The target is holo-[acyl-carrier-protein] synthase from Alicyclobacillaceae.

Target sequence: MSAEGETGVILGMGTDVVEIHRIRQAYERYGERLLLRVLAPGELAAAARMVEPRRIEYLAGRFAAKEALAKAAGMGLGRLRMAAVEVRLTPSGLTAVWLDAGMAQAFAGEAWHVSIAHGRTVAVATAIRERRDGAETSGRART

Starting nanobody, numbered sequentially along the chain: QVQLVESGGGLVQPGRSLRLSCAASGYPVELAFVAWYRQAPGKQRELVASITRHGNIKYADSVKGRFTISRDNGKNTVYLQMNSLKPEDTAVYYCNVPQIDYWGQGTQVTVSS

Predicted complex (target, then binder):
């Protein structure tokens, strides 16, 4: 492993917890309108292939993850437009794909790590914001 | 779809009170970050108060101690109680839910003798 790629710098971290019954109640009241406000297009497609209770659990997990991402971004709780970020599974785990052009530019060159867990009653998510390149060429490369 | 409707604005004398309402439909305020912003003529829109879905509250320094934000999940409405109003509070007040990138149309508050 090269010395240039061995370290990263954690720029932020966030955790969020949401009660699944609150998500279920909101979904019962608002239906697809809630999905459209919380989920990015790829996540909507995934949710469309799910049945209950998995769909509600998925929605709760993604909600918590996007709240955690907002905290890790330094934006405070609830300030991230949730449909503008996709929490995407990759071989190394869940990451964030920034669909808003401004955010994609602002976070260029950063790695985002997401973990989601469900219990019986809650979904919890953690987000870590990392600048991967400890030897990144400052000022010469745009990311 | 989603709507945020502000109401409660008006013309009042300095020292009086107003209560603004932001009634939401199509998204639950219980799950929302809700913010009140204001924009005075010739000025940029500024954050006045915010409440997270967990109940954490922030105020702009200029209104702290005079304004109170609150939420009624049953009515799906967020309120801004504005006490001890001053002429510099004159602005259009907007409610906003940044999680869904939605703004109300605004309600005018005018404080003058």
């Amino acid at each position: 492993m090269s010395a240039e790629g061995e370290t990263g710098v954690i720029l932020g971290m966030g955790t969020d917890v949401v009660e699944i019954h609150r998500i279920r109640q909101a979904y019962e009241r608002y239906g697809e309108r809630l999905l459209l406000r919380v989920l990015a297009p790829g996540e909507l497609a995934a949710a469309a292939r799910m049945v209950e209770p998995r769909r509600i659990e998925y929605l709760a997990g993604r909600f918590a993850a996007k709240e955690a991402l907002a905290k890790a971004a330094g934006m405070g709780l609830g300030r991230l437009r949730m449909a503008a970020v996709e929490v995407r599974l990759t071989p190394s785990g869940l990451t964030a794909v920034w669909l808003d052009a401004g955010m994609a530019q602002a976070f260029a060159g950063e790695a985002w790590h997401v973990s989601i867990a469900h219990g019986r009653t809650v979904a919890v998510a953690t987000a870590i914001r990392e600048r991967r390149d400890g030897a990144e060429t400052s000022g010469r490369a745009r990311t | 779809q989603v709507q945020l409707v502000e109401s409660g604005g008006g013309l009042v004398q300095p020292g009086r009170s107003l209560r603004l309402s932001c009634a939401a439909s199509g998204y639950p305020v219980e799950l929302a970050f809700v913010a009140w912003y204001r924009q005075a003529p010739g000025k940029q829109r500024e954050l006045v108060a915010s409440i997270t879905r967990h109940g954490n509250i922030k105020y702009a320094d200029s209104v702290k101690g005079r304004f109170t934000i609150s939420r009624d999940n049953g009515k799906n409405t967020v309120y801004l109680q504005m006490n001890s109003l001053k002429p510099e509070d004159t602005a259009v007040y907007y409610c906003n839910v940044p999680q869904i990138d939605y703004w109300g149309q605004g309600t005018q508050v005018t404080v003058s003798s």

All structures and outcomes here are computed predictions, not experimental measurements.

## Mutant 1: L31S

Q: Leu31 in the binder's CDR1 rests against the target's Ile23 and Phe63. What does L31S do?

A: The calculation strongly disfavors it and finds no reliable binding position. Serine is small and polar, so it probably leaves this hydrophobic patch unfilled. The starting design remains the baseline.

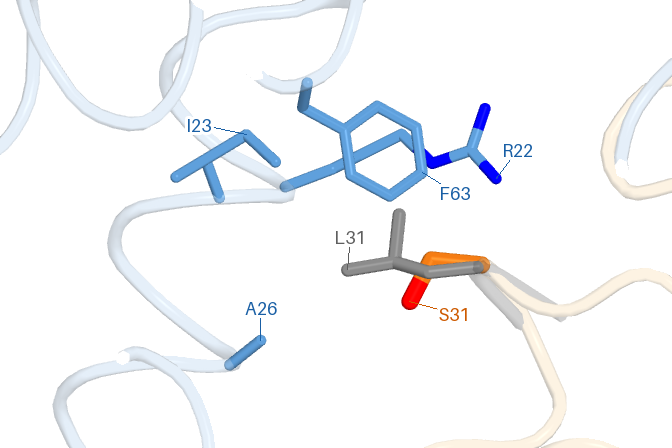
L31S overlaid on the baseline pose near target Arg22, Ile23, Ala26 and Phe63, with the old side chain gray, the new one orange and target residues blue. Throughout, dashed lines are the polar contacts of just the one model drawn; the discussion ignores those that don't recur across predictions.

## Mutant 2: Y27F

Q: Tyr27 in CDR1 lies against the target's helical Leu34 and Arg37. How does Y27F fare?

A: The calculation is essentially indifferent, and the baseline stays. Phenylalanine keeps both contacts, while the binder's Pro28 also reaches target Ala26. The tyrosine hydroxyl appears dispensable.

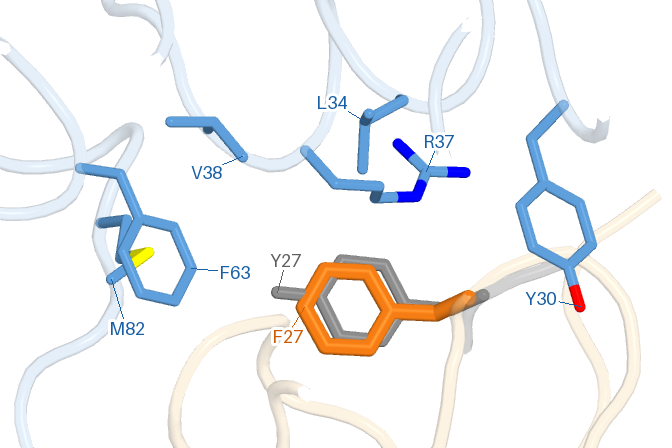
Y27F with target Tyr30, Leu34 and Arg37.

## Mutant 3: R53H

Q: Arg53 in CDR2 forms salt bridges with target Asp16 and Glu67, hydrogen-bonds to the Val17 backbone and touches Val18 and Phe63. What follows from R53H?

A: It is favored by the calculation and becomes the baseline. His53 hydrogen-bonds to Asp16, contacts Phe63 and Glu67, and bonds through its backbone to target Arg22. The binder's Pro28 gains target Ala26 and Leu34, and its Tyr37 bonds to target Arg79. The compact ring may let the whole binder settle better, outweighing the lost salt bridges.

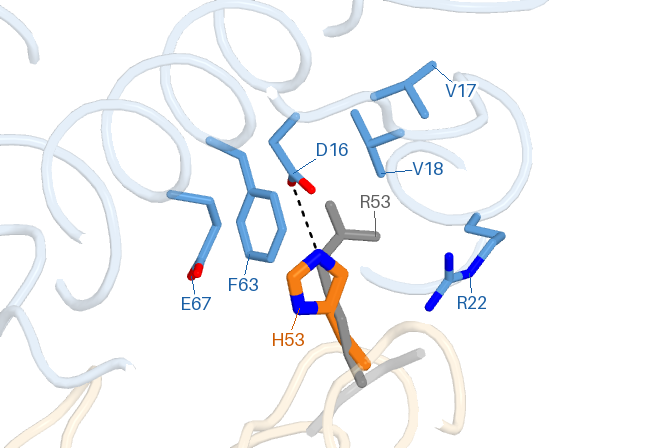
R53H with target Asp16, Val17, Arg22, Phe63 and Glu67.

## Mutant 4: G26V+L31W

Q: In CDR1, Gly26 grazes target Tyr30 and Arg33, while Leu31 meets target Arg22, Ile23 and Phe63. What is the effect of G26V+L31W?

A: The pair is heavily disfavored and dropped, with no dependable placement on the target. Tryptophan may be too bulky for leucine's site, or valine may restrict a bend that glycine allows.

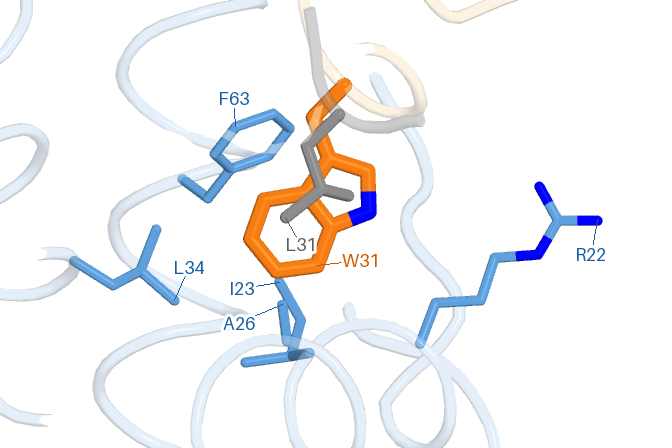
L31W with target Arg22, Ile23, Ala26 and Phe63.

## Mutant 5: F33V+T52N

Q: Phe33 in CDR1 leans on Gly78 and Arg79 in a target loop, and Thr52 in CDR2 has no lasting contact. How does F33V+T52N compare?

A: The calculation favors the pair, which is carried forward. Val33 only brushes target Glu67 and Leu77, Asn52 makes no consistent contact, and the binder's Pro28 loses target Ala26. These contacts do not explain the gain, and neither substitution can be credited alone.

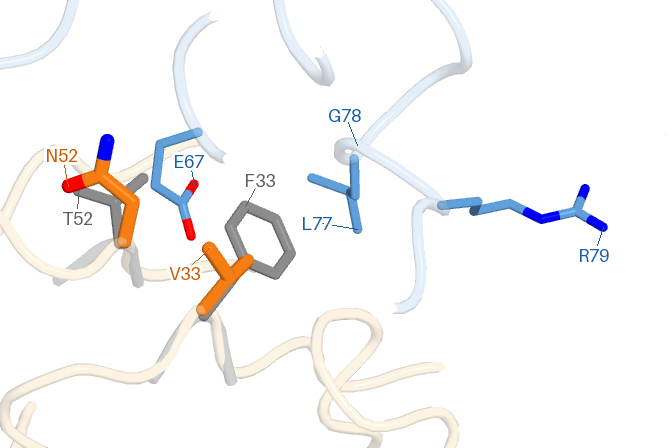
F33V+T52N with target Glu67, Leu77, Gly78 and Arg79.

## Mutant 6: P28V

Q: Pro28 in CDR1 sits against the target's helical Tyr30 and Leu34. What happens with P28V?

A: This mutant is strongly disfavored, cannot be placed with confidence and is set aside. Valine is also small and hydrophobic, so proline's ring shape or its constraint on the backbone is probably what matters.

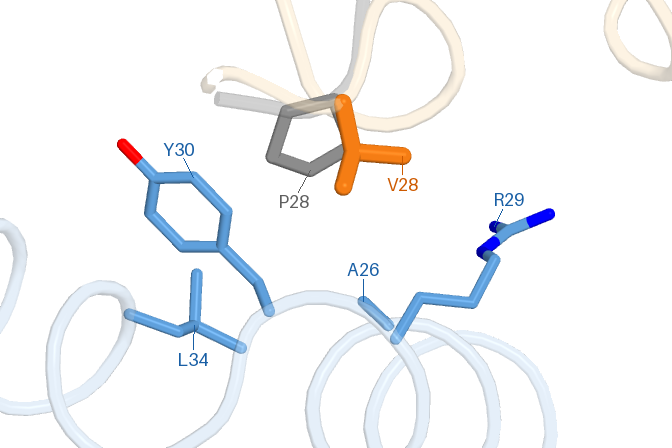
P28V with target Ala26, Tyr30 and Leu34.

## Mutant 7: P28T

Q: With Pro28 again touching target Tyr30 and Leu34, what does P28T do?

A: It is disfavored by the calculation, so proline stays. Thr28 holds on to Tyr30 but loses Leu34, consistent with a need for the ring. Why threonine costs less than the similarly shaped valine is unclear.

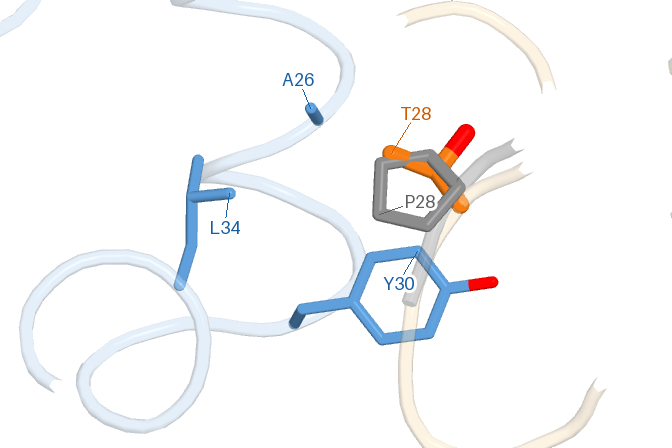
P28T with target Ala26, Tyr30 and Leu34.

## Mutant 8: P28K+L31I

Q: Pro28 contacts target Tyr30 and Leu34, and Leu31 contacts target Arg22, Ile23, Ala26 and Phe63. How is P28K+L31I judged?

A: The calculation disfavors it by a wide margin, yielding no trustworthy complex, and the baseline holds. Losing proline could be enough, so the cost of isoleucine's different branching remains unknown.

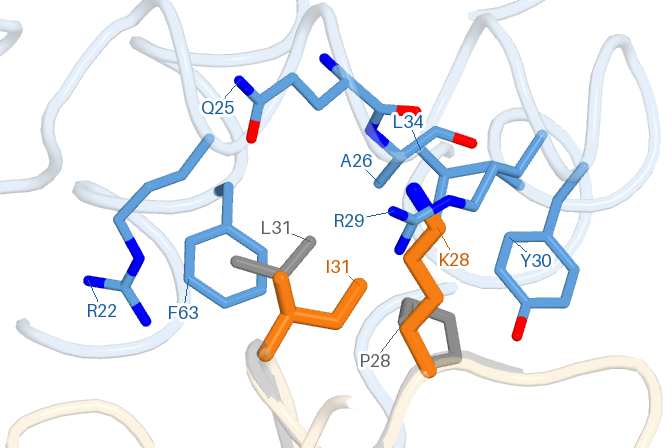
P28K+L31I overlaid on the baseline pose near target Arg22, Tyr30, Leu34 and Phe63.

## Mutant 9: P28I+Q99F

Q: Pro28 meets target Tyr30 and Leu34. Gln99 in CDR3 touches target Glu67 and Met82, hydrogen-bonding to the former and pairing backbones with the latter. What comes of P28I+Q99F?

A: Both substitutions are discarded, as the mutant is strongly disfavored and its position uncertain. Besides the loss of proline, phenylalanine's side chain cannot hydrogen-bond to Glu67. Either change could be responsible.

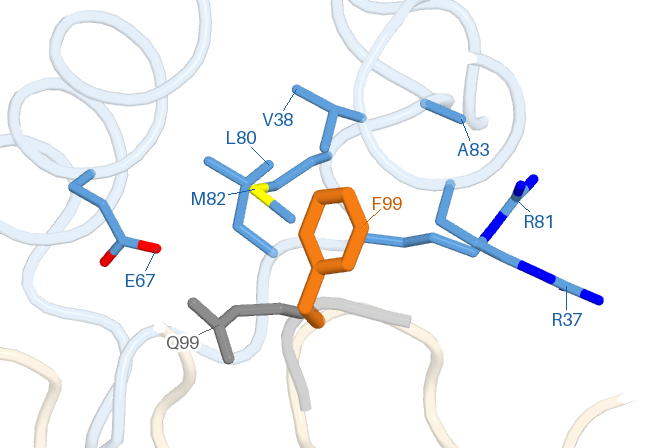
Q99F overlaid on the baseline pose near target Glu67, Leu80 and Met82.

## Mutant 10: Q99N+D101W

Q: In CDR3, Gln99 bonds to target Glu67 and Met82, and Asp101 lies against target Arg81. How does Q99N+D101W fare?

A: The calculation heavily disfavors it, leaving the baseline unchanged. Asn99 loses both partners and instead pairs backbones with target Gly78. Trp101 still touches Arg81 and bonds to the backbone of target Arg79. Asparagine may be too short to reach Glu67, and removing an acid beside these arginines may add to the cost.

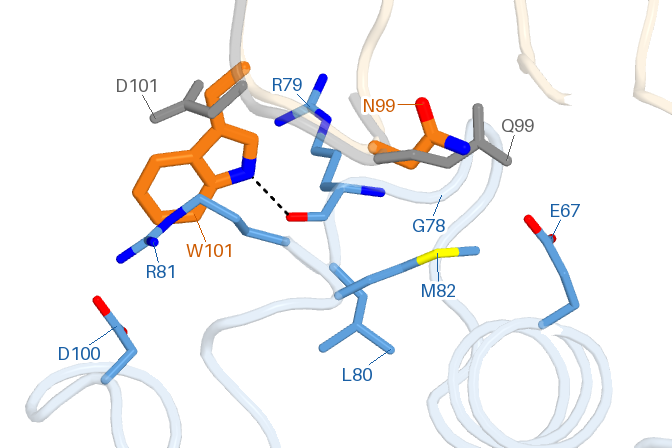
Q99N+D101W with target Glu67, Gly78, Arg79, Arg81 and Met82.

## Mutant 11: A35P

Q: Ala35 in CDR1 makes only glancing contact with target Leu77. What is the effect of A35P?

A: It is neither favored nor disfavored, and is not kept. Pro35 has no persistent contact, and the binder's Glu30 loses its close packing with target Arg22. Position 35 seems peripheral to the interface.

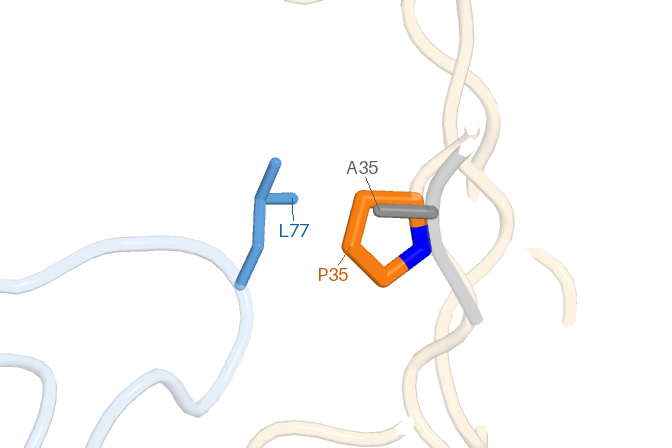
A35P with target Leu77.

## Mutant 12: H54L+D101K

Q: His54 in CDR2 hydrogen-bonds to Asp16 and the Val17 backbone in a target strand, also touching Val17. Asp101 adjoins target Arg81. What does H54L+D101K do?

A: It is strongly disfavored by the calculation and dropped. Leu54 keeps the Val17 contact but neither hydrogen bond, and Lys101 puts a positive charge beside Arg81. The binder's Glu30 loses contacts with target Arg22 while gaining a salt bridge to target Arg29. Lost hydrogen bonds and charge repulsion are both plausible causes.

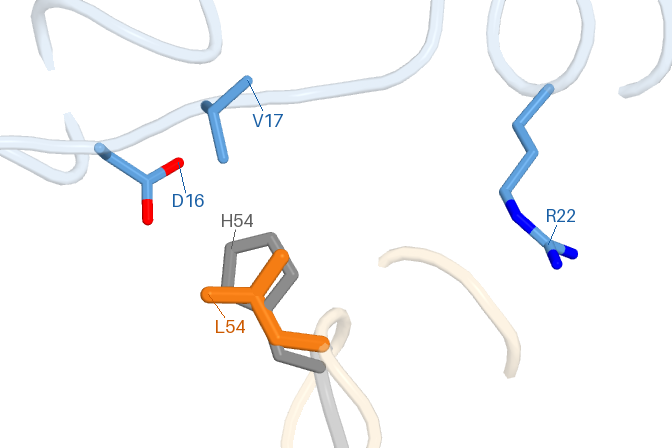
H54L with target Asp16, Val17 and Arg22.

## Mutant 13: L31P+I100V

Q: Leu31 nestles among target Arg22, Ile23, Ala26 and Phe63, and Ile100 in CDR3 touches target Arg37. How does L31P+I100V compare?

A: The baseline stands, since the calculation sharply disfavors this pair and settles on no credible arrangement. Proline likely underfills leucine's site and may distort CDR1, though the shorter valine could contribute.

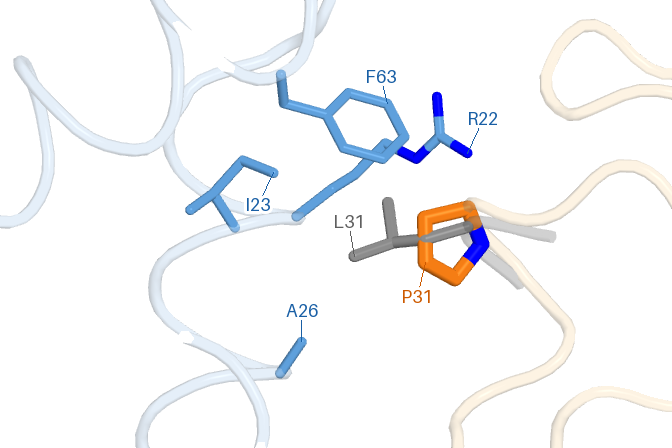
L31P overlaid on the baseline pose near target Arg22, Ile23, Ala26 and Phe63.

## Mutant 14: P28I+S50N

Q: Pro28 rests on target Tyr30 and Leu34, while Ser50 in CDR2 skims target Leu77. What follows from P28I+S50N?

A: This combination is greatly disfavored, has no reliable binding position and is left behind. That fits the other replacements of Pro28 and says little about Asn50 itself.

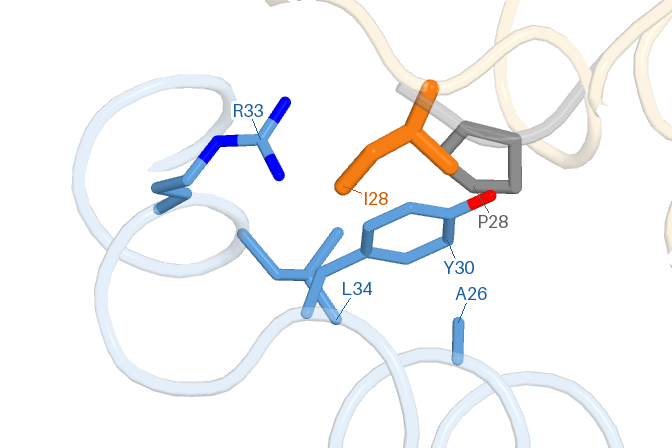
P28I with target Ala26, Tyr30, Arg33 and Leu34.

## Mutant 15: P98G+Q99R

Q: In CDR3, Pro98 lies against target Gly78 and Arg79, and Gln99 bonds to target Glu67 and Met82. What happens with P98G+Q99R?

A: The pair is favored by the calculation and becomes the baseline. Gly98 pairs backbones with target Leu80. Arg99 keeps the Met82 contacts, forms a salt bridge with Glu67 and hydrogen-bonds to the backbones of target Met75, Gly76 and Gly78. The binder's Ser50 and Asn52 engage target Leu77, although its Val2, Tyr27 and Glu30 each lose a contact.

Glycine offers a backbone NH that proline lacks, and arginine's long, positive side chain suits an acid beside loop carbonyls. Both probably help, but neither is tested alone.

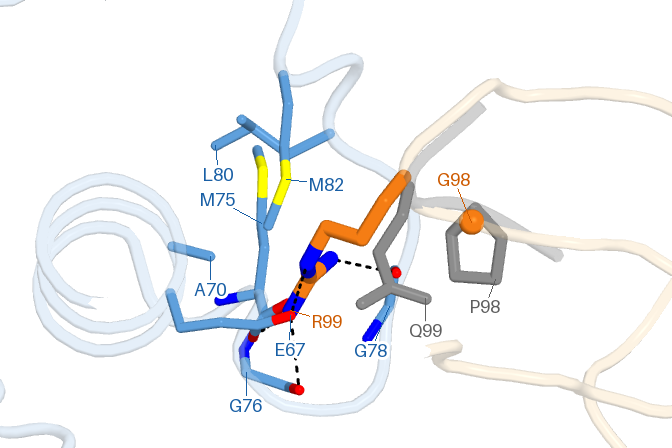
P98G+Q99R with target Glu67, Met75, Gly76, Gly78, Leu80 and Met82.

## What this target wants

The best design carries F33V+T52N+R53H+P98G+Q99R. The calculation strongly favors it over the start, and its interface is predicted with confidence.

Final sequence: QVQLVESGGGLVQPGRSLRLSCAASGYPVELAVVAWYRQAPGKQRELVASINHHGNIKYADSVKGRFTISRDNGKNTVYLQMNSLKPEDTAVYYCNVGRIDYWGQGTQVTVSS

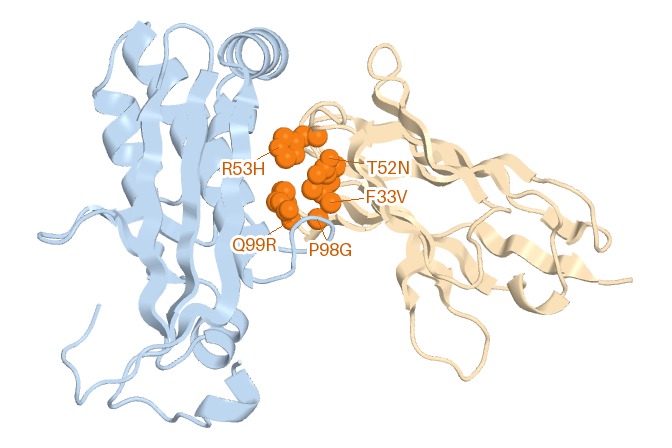
The final complex, with the target pale blue, the binder pale orange and side chains that differ from the start as orange spheres.

Against the target's helices, the predictions favor keeping CDR1's Pro28 on Tyr30 and Leu34, and its Leu31 on Ile23 and Phe63. Either tyrosine or phenylalanine serves at binder position 27.

At the target's Asp16 and Val17, they favor compact hydrogen-bonding side chains in CDR2: histidine over arginine at 53, and probably the original histidine at 54.

Along the target loop from Met75 to Met82, they favor Gly98 with Arg99, which together bond to exposed backbone and reach target Glu67. The binder's Val33 and Asn52, also favored as a pair, end up against target Leu77. An acid seems to suit binder position 101, where aspartate forms a salt bridge with target Arg79 in the final model.

The predictions argue most firmly against replacing Pro28 or putting serine at 31. On evidence from paired substitutions only, they also discourage other replacements of Leu31, a shorter or aromatic side chain at 99, leucine at 54, and lysine or tryptophan at 101.